# A nanobody against a fungal mitochondrial ssDNA-binding protein

The target is the mitochondrial single-stranded DNA-binding protein from Eurotiales.

Target sequence: MNTFASIRPTLRLAASAPTMAARSFSSSAARSVARMIITGRLGSEPELSATSTGQDIIRYSVGTSTGSRDKPHTSWFRVATFLPEGAQRDYILSLPKGTLVYLEGDASMRSYEDAEGRKQTSLSLVQRHLDVLKRGTSGEEESH

Starting nanobody, numbered sequentially rather than by an antibody scheme: EVQLVESGGGLVQAGGSLRLSCVASGITGDLFLMAWYRQPPGNERDWVATIALESTKYADSVKGRFTVSRDNAKNTLYLQMNSLEPEDTATYYCWDFFLKIWGQGTLVTVSS

The two are predicted to dock like this:
């Protein structure tokens, strides 16, 4: 950096420079990835989609509130995660509507035409990491 | 309208190989979270394999013999089936977890 102006800390670019990773990839670094970080609230209790073969998928939605004071807007993000039977699965399935979460997910956007020929765009996330920031309560959400 | 159309089924001798395709029509973008299922004659539909963006999972009965993959440029999901056994005889279906739609199925018959 120049000696006249101190630039921001180098925390984000210290030993993890992207240039080195790009040169050392073996075969798959050409793949693109979209990762999203969302802080928001569960729109409903997470639901388990049981399969006849035990392939379990939990689906939930996370809402983020934005927009102006006269026209608030909630964006809804559909999320899925694969969790085998165990404590982590039970924990996520126990989360009530309105729980505040921090979510990291791999994102994919798809476009299609509905039955009326109108273009639709769908964003879906596969959970990589979920932290509960504030657990919702079943009686507390009456005014929401 | 979104459709999943499987193809590539047929008659094959035990020990042989077959590659199934599932074309997603009416949709653009990645085949993000998809699976293969199969329904043996007279039985329930069984899970075979799942592919997410970067990970795959397989039923124990096919692990090491089957490989799921996708080509997003062609909107196509594949199932490569090697070392086929008579027990692999079934109608094979693809499934989209987010849209909750099934394909029509393609029949695989493995003869001894």

Every structure and binding outcome here comes from computation, not experiment.

## The CDR1 and CDR3 loops

The first design carries Leu31→Pro in the nanobody's CDR1, and predicted binding is about the same as at the start. Neither version settles into a reliable position on the target, so there are no contacts to compare. The starting sequence remains the incumbent, the best design so far.

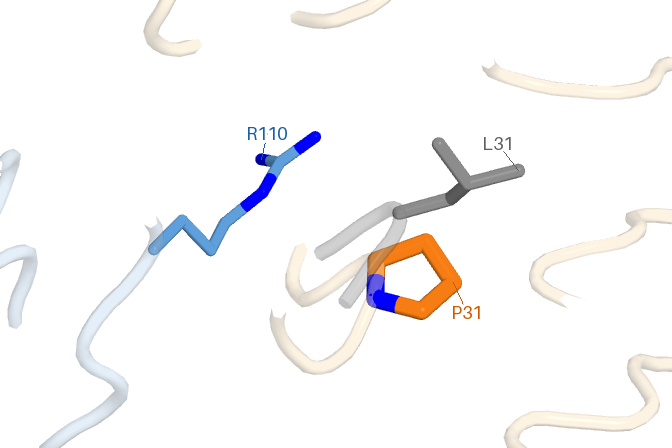
Leu31→Pro, with the old side chain in gray, the new one in orange and target Arg110 in blue. Only one of the repeated predictions is pictured each time, with dashes for its possible hydrogen bonds; some don't hold up in repeat predictions, and the text doesn't count them.

The computed interface for Lys100→Glu, in CDR3, is likely better than the incumbent's. The nanobody now takes a defined position, with Glu100 forming a salt bridge to target Arg59. A lysine here would bring two positive charges together, so the reversal plausibly turns repulsion into attraction. Glu100 is carried forward.

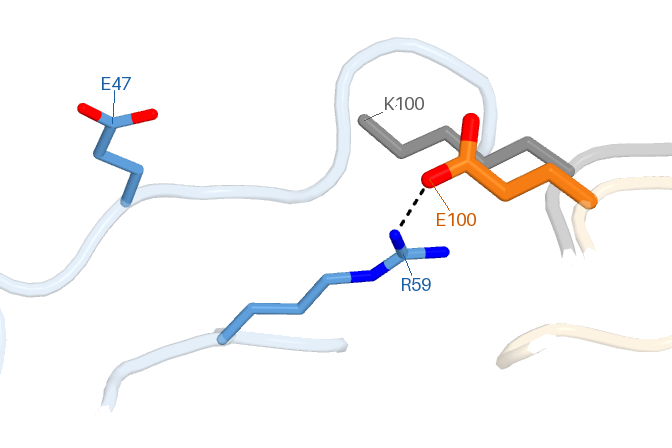
Lys100→Glu, with target Glu47 and Arg59.

For Leu31→Pro on this new background, predicted binding stays about level. Both residues only graze target Arg110. Elsewhere, the backbone of binder Asp30 gains a hydrogen bond to target Ser108, and binder Phe98 meets target Val79, while binder Lys57 and Trp95 leave target Phe82 and Thr51, respectively. These shifts may cancel out, and the mutation is not kept.

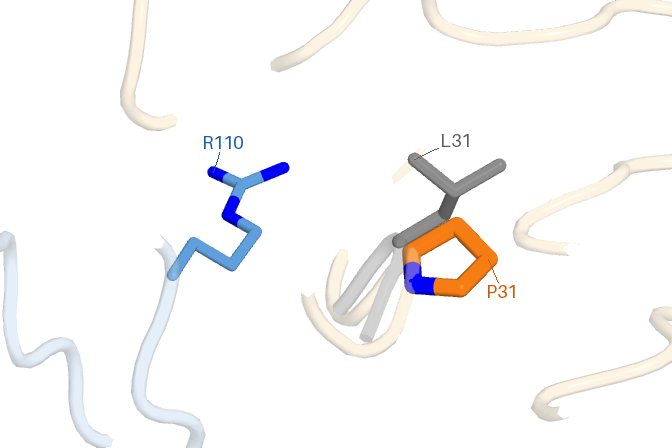
Leu31→Pro, with target Arg110.

## Around target Ala80, Phe82 and Val126

Incorporating Leu33→Ile in CDR1 is predicted to boost affinity. Leucine rests against target Val126, whereas isoleucine, equally hydrophobic but branched nearer the backbone, reaches Phe82 as well. Binder Tyr37 gains a hydrogen bond to target Gln55, binder Leu53 meets target Val126, and binder Lys57 forms a salt bridge with target Asp56.

Binder Glu54 also escapes the like charge of target Asp106, although binder Phe32 loses its hold on Asp106 and Ala107. The benefit may therefore reflect a better seating of the whole nanobody. Ile33 joins the incumbent.

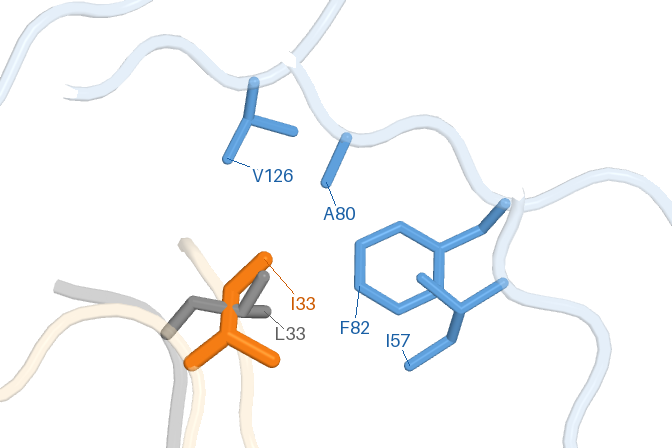
Leu33→Ile, with target Ile57, Ala80, Phe82 and Val126.

Consider Phe97→Gln in CDR3, which greatly weakens predicted binding. Phe97 lies against target Ile57, Arg59 and Ala80, and its backbone hydrogen-bonds to Arg59. With glutamine, the nanobody can no longer be placed reliably. A flexible polar amide is probably a poor substitute for a ring covering nonpolar surface, and Phe97 stays.

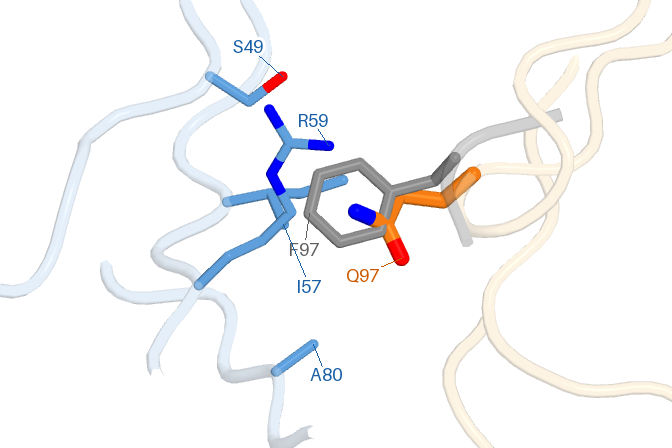
Phe97→Gln, with target Ser49, Ile57, Arg59 and Ala80.

## The CDR1 and CDR2 side

The computed interface for Leu31→Pro, now alongside Ile33 and Glu100, is likely far better than the incumbent's. Proline, like leucine, hardly reaches target Arg110. Its neighbours change, however: the Asp30 backbone gains a hydrogen bond to target Ser108, and Phe32 recovers its contacts with target Asp106 and Ala107.

Proline restricts the backbone and may hold CDR1 in a suitable shape. The same hydrogen bond appears without benefit in the Leu33 background, so the gain may lie in restoring the Phe32 contacts lost with Ile33. Pro31 is carried forward.

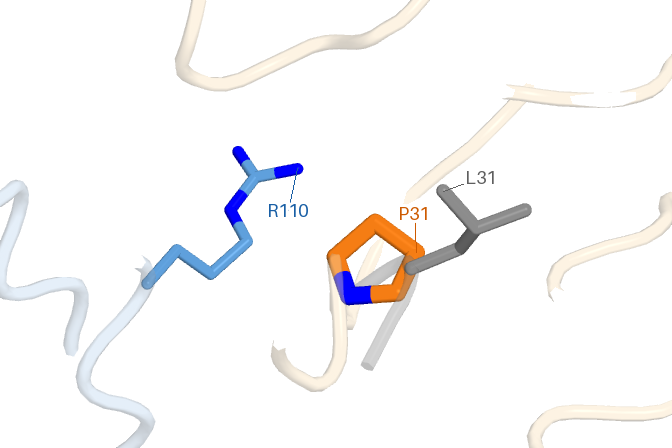
Leu31→Pro, with target Arg110.

For the Ile33→His variant, predicted binding deteriorates sharply. In the incumbent, Ile33 leans on target Phe82, while the histidine design has no dependable binding geometry. This site accommodates both leucine and isoleucine, which suggests that a flat, polar ring is a poor match. Ile33 is retained.

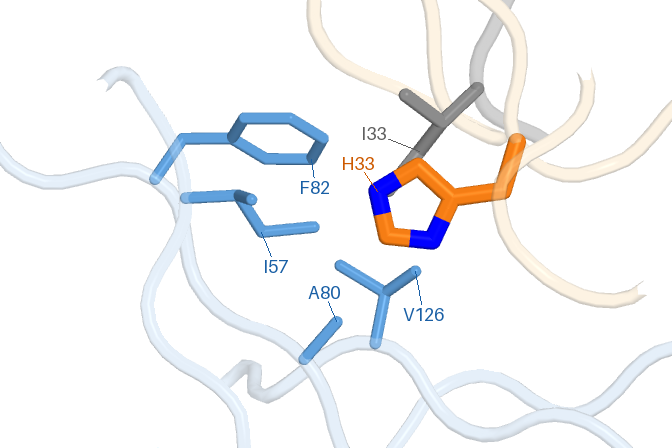
Ile33→His, with target Ile57, Ala80, Phe82 and Val126.

Incorporating Glu54→Asp in CDR2 is expected to leave affinity essentially unaltered. Either acid makes only glancing contact with target Arg31, consistent with a peripheral position. Binder Asp30 gains a salt bridge to Arg31 and binder Phe98 reaches target Val126, but these additions bring no clear advantage. The incumbent keeps Glu54.

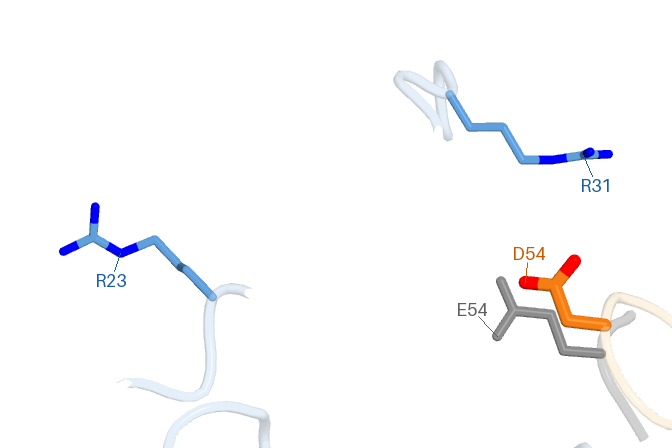
Glu54→Asp, with target Arg23 and Arg31.

Consider Phe32→Trp in CDR1, which hurts predicted binding severely. Both rings lie against target Asp106, Ala107, Ser108 and Val126. Binder Thr28 gains a hydrogen bond to the backbone of target Ser111, while binder Tyr37 loses its bond to target Gln55. The larger ring may shift the nanobody, but the contacts do not explain so large a loss. Phe32 stays.

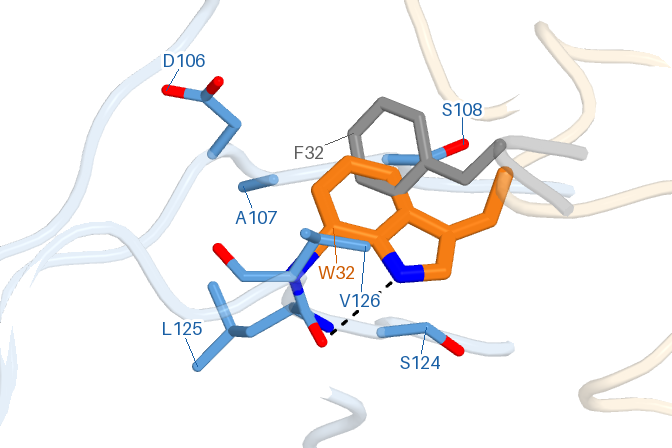
Phe32→Trp, with target Asp106, Ala107, Ser108 and Val126 among the residues shown.

## The surface between target Arg110 and Arg59

The computed interface for Asp96→Glu, in CDR3, is likely far worse than the incumbent's. Both acids form a salt bridge with target Arg110, but binder Leu99 now loses contact with that arginine, and binder Tyr37 loses its hydrogen bond to target Gln55. Fitting an extra methylene into the bridge may displace other parts of the interface. Asp96 is retained.

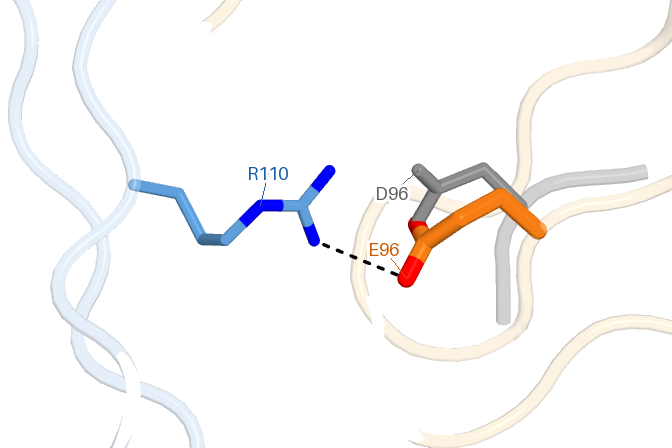
Asp96→Glu, with target Arg110.

For the Leu99→Glu variant, also in CDR3, modelled binding deteriorates greatly. Leucine nestles against target Arg110 and Tyr112, whereas glutamate merely brushes Arg110 and Ser122 and forms no salt bridge. A new contact between binder Phe32 and target Leu125 does not compensate. The arginine apparently serves this position as a packing surface, so an opposite charge is no substitute for nonpolar bulk. Leu99 stays.

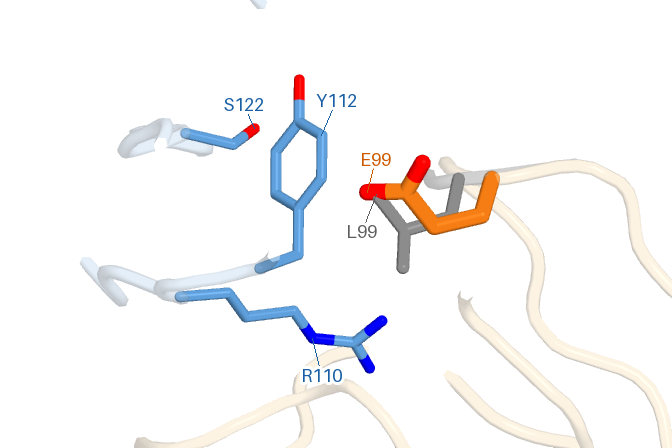
Leu99→Glu, with target Arg110, Tyr112 and Ser122.

Incorporating Phe98→His in CDR3 is predicted to reduce affinity sharply. Phenylalanine covers target Arg78, Val79, Ala80 and Ser124. Histidine instead lies against target Arg110, Ser122, Leu123 and Ser124, hydrogen-bonds to both serines and makes a backbone hydrogen bond to Arg78.

Meanwhile, binder Asp30 and Tyr37 lose their hydrogen bonds to the target, and binder Phe32 leaves target Ala107. The new polar contacts must compete with water and probably cannot repay these losses. Phe98 is retained.

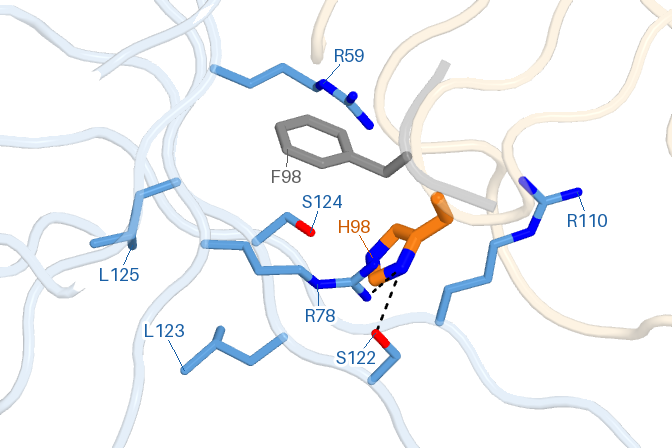
Phe98→His, with target Arg78, Arg110, Ser122, Leu123 and Ser124 among the residues shown.

Consider Asp30→Glu in CDR1, which weakens predicted binding. The hydrogen bond to target Ser108 survives, as might be expected of a backbone contact, but binder Ile33 parts from target Phe82. The longer side chain may disturb how the loop sits. Asp30 stays.

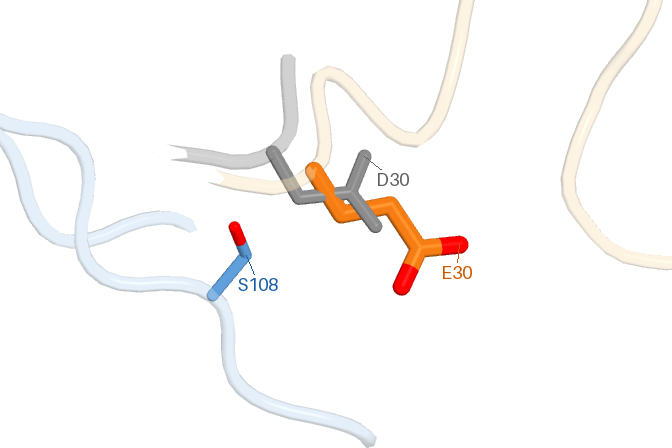
Asp30→Glu, with target Ser108.

The computed interface for Phe98→Tyr is likely far worse than the incumbent's. Tyrosine still touches target Arg78 and Ser124, but trades packing against Val79 and Ala80 for hydrogen bonds to the backbones of Ala80 and Leu125. Binder Phe97 loses its backbone bond to target Arg59, and binder Leu99 leaves target Arg110. As with histidine, satisfying a polar group here seems to disrupt the surrounding fit. The incumbent keeps Phe98.

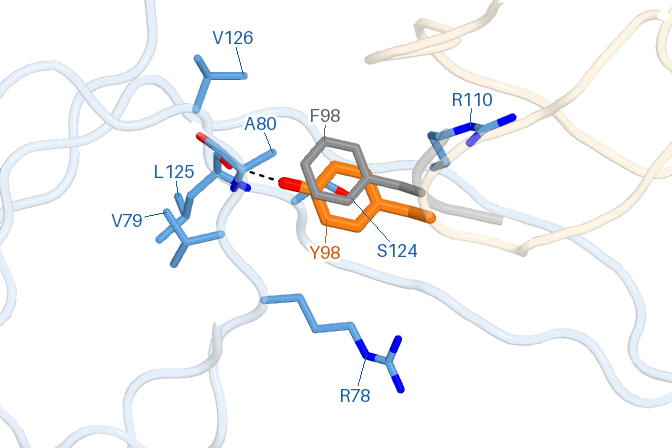
Phe98→Tyr, with target Arg78, Val79, Ala80, Ser124 and Leu125 among the residues shown.

For the Trp95→Tyr variant, in CDR3, predicted binding deteriorates. Both rings only skim target Arg59 and no other contact changes, so the contacts leave this result unexplained. Trp95 is retained.

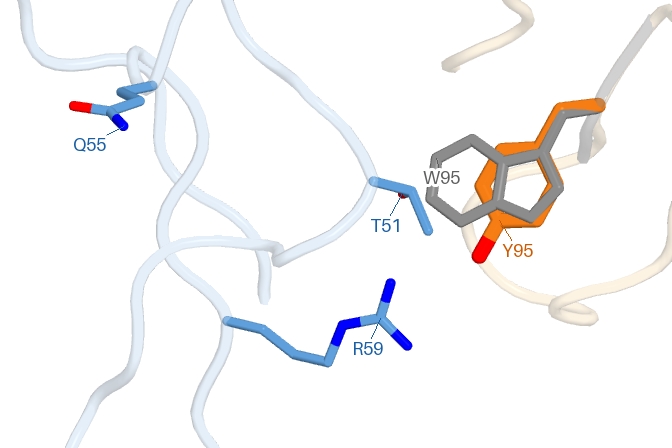
Trp95→Tyr, with target Thr51, Gln55 and Arg59.

## The whole interface

The best design is Leu31→Pro/Leu33→Ile/Lys100→Glu. It is predicted to bind far better than the starting nanobody, with moderate confidence in the modelled interface.

Final sequence: EVQLVESGGGLVQAGGSLRLSCVASGITGDPFIMAWYRQPPGNERDWVATIALESTKYADSVKGRFTVSRDNAKNTLYLQMNSLEPEDTATYYCWDFFLEIWGQGTLVTVSS

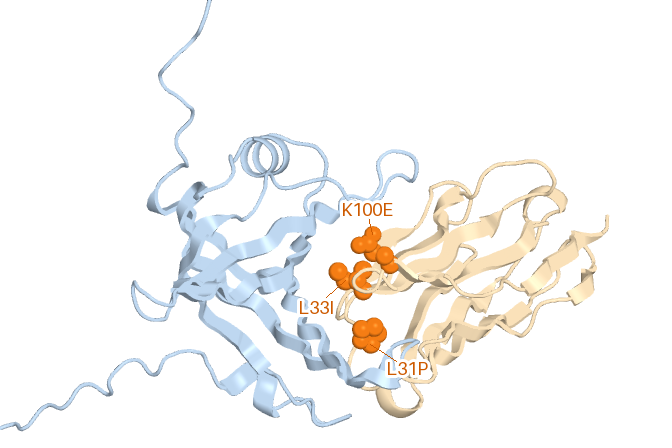
The final complex, with the target in pale blue, the binder in pale orange and the side chains that differ from the start as orange spheres.

The predictions favor a CDR3 with a hydrophobic centre flanked by acids. Phe97 and Phe98 cover the target strands around Ile57, Val79 and Ala80, and Leu99 lies against target Arg110 and Tyr112. On either side, the short Asp96 pairs with target Arg110 and Glu100 with target Arg59.

In CDR1, they favor Asp30, a phenyl ring at position 32, and Ile33 against target Phe82, with Pro31 helping once Ile33 is present. Binder Tyr37 and Lys57 add polar contacts to target Gln55 and Asp56, though neither is tested by mutation. Position 54 accepts either acid.

The models disfavor polar replacements at binder positions 33, 97, 98 and 99, even those that add hydrogen bonds. They also disfavor longer acids at 30 and 96, tryptophan at 32 and tyrosine at 95, so preserving charge or aromatic character is often not enough on this surface.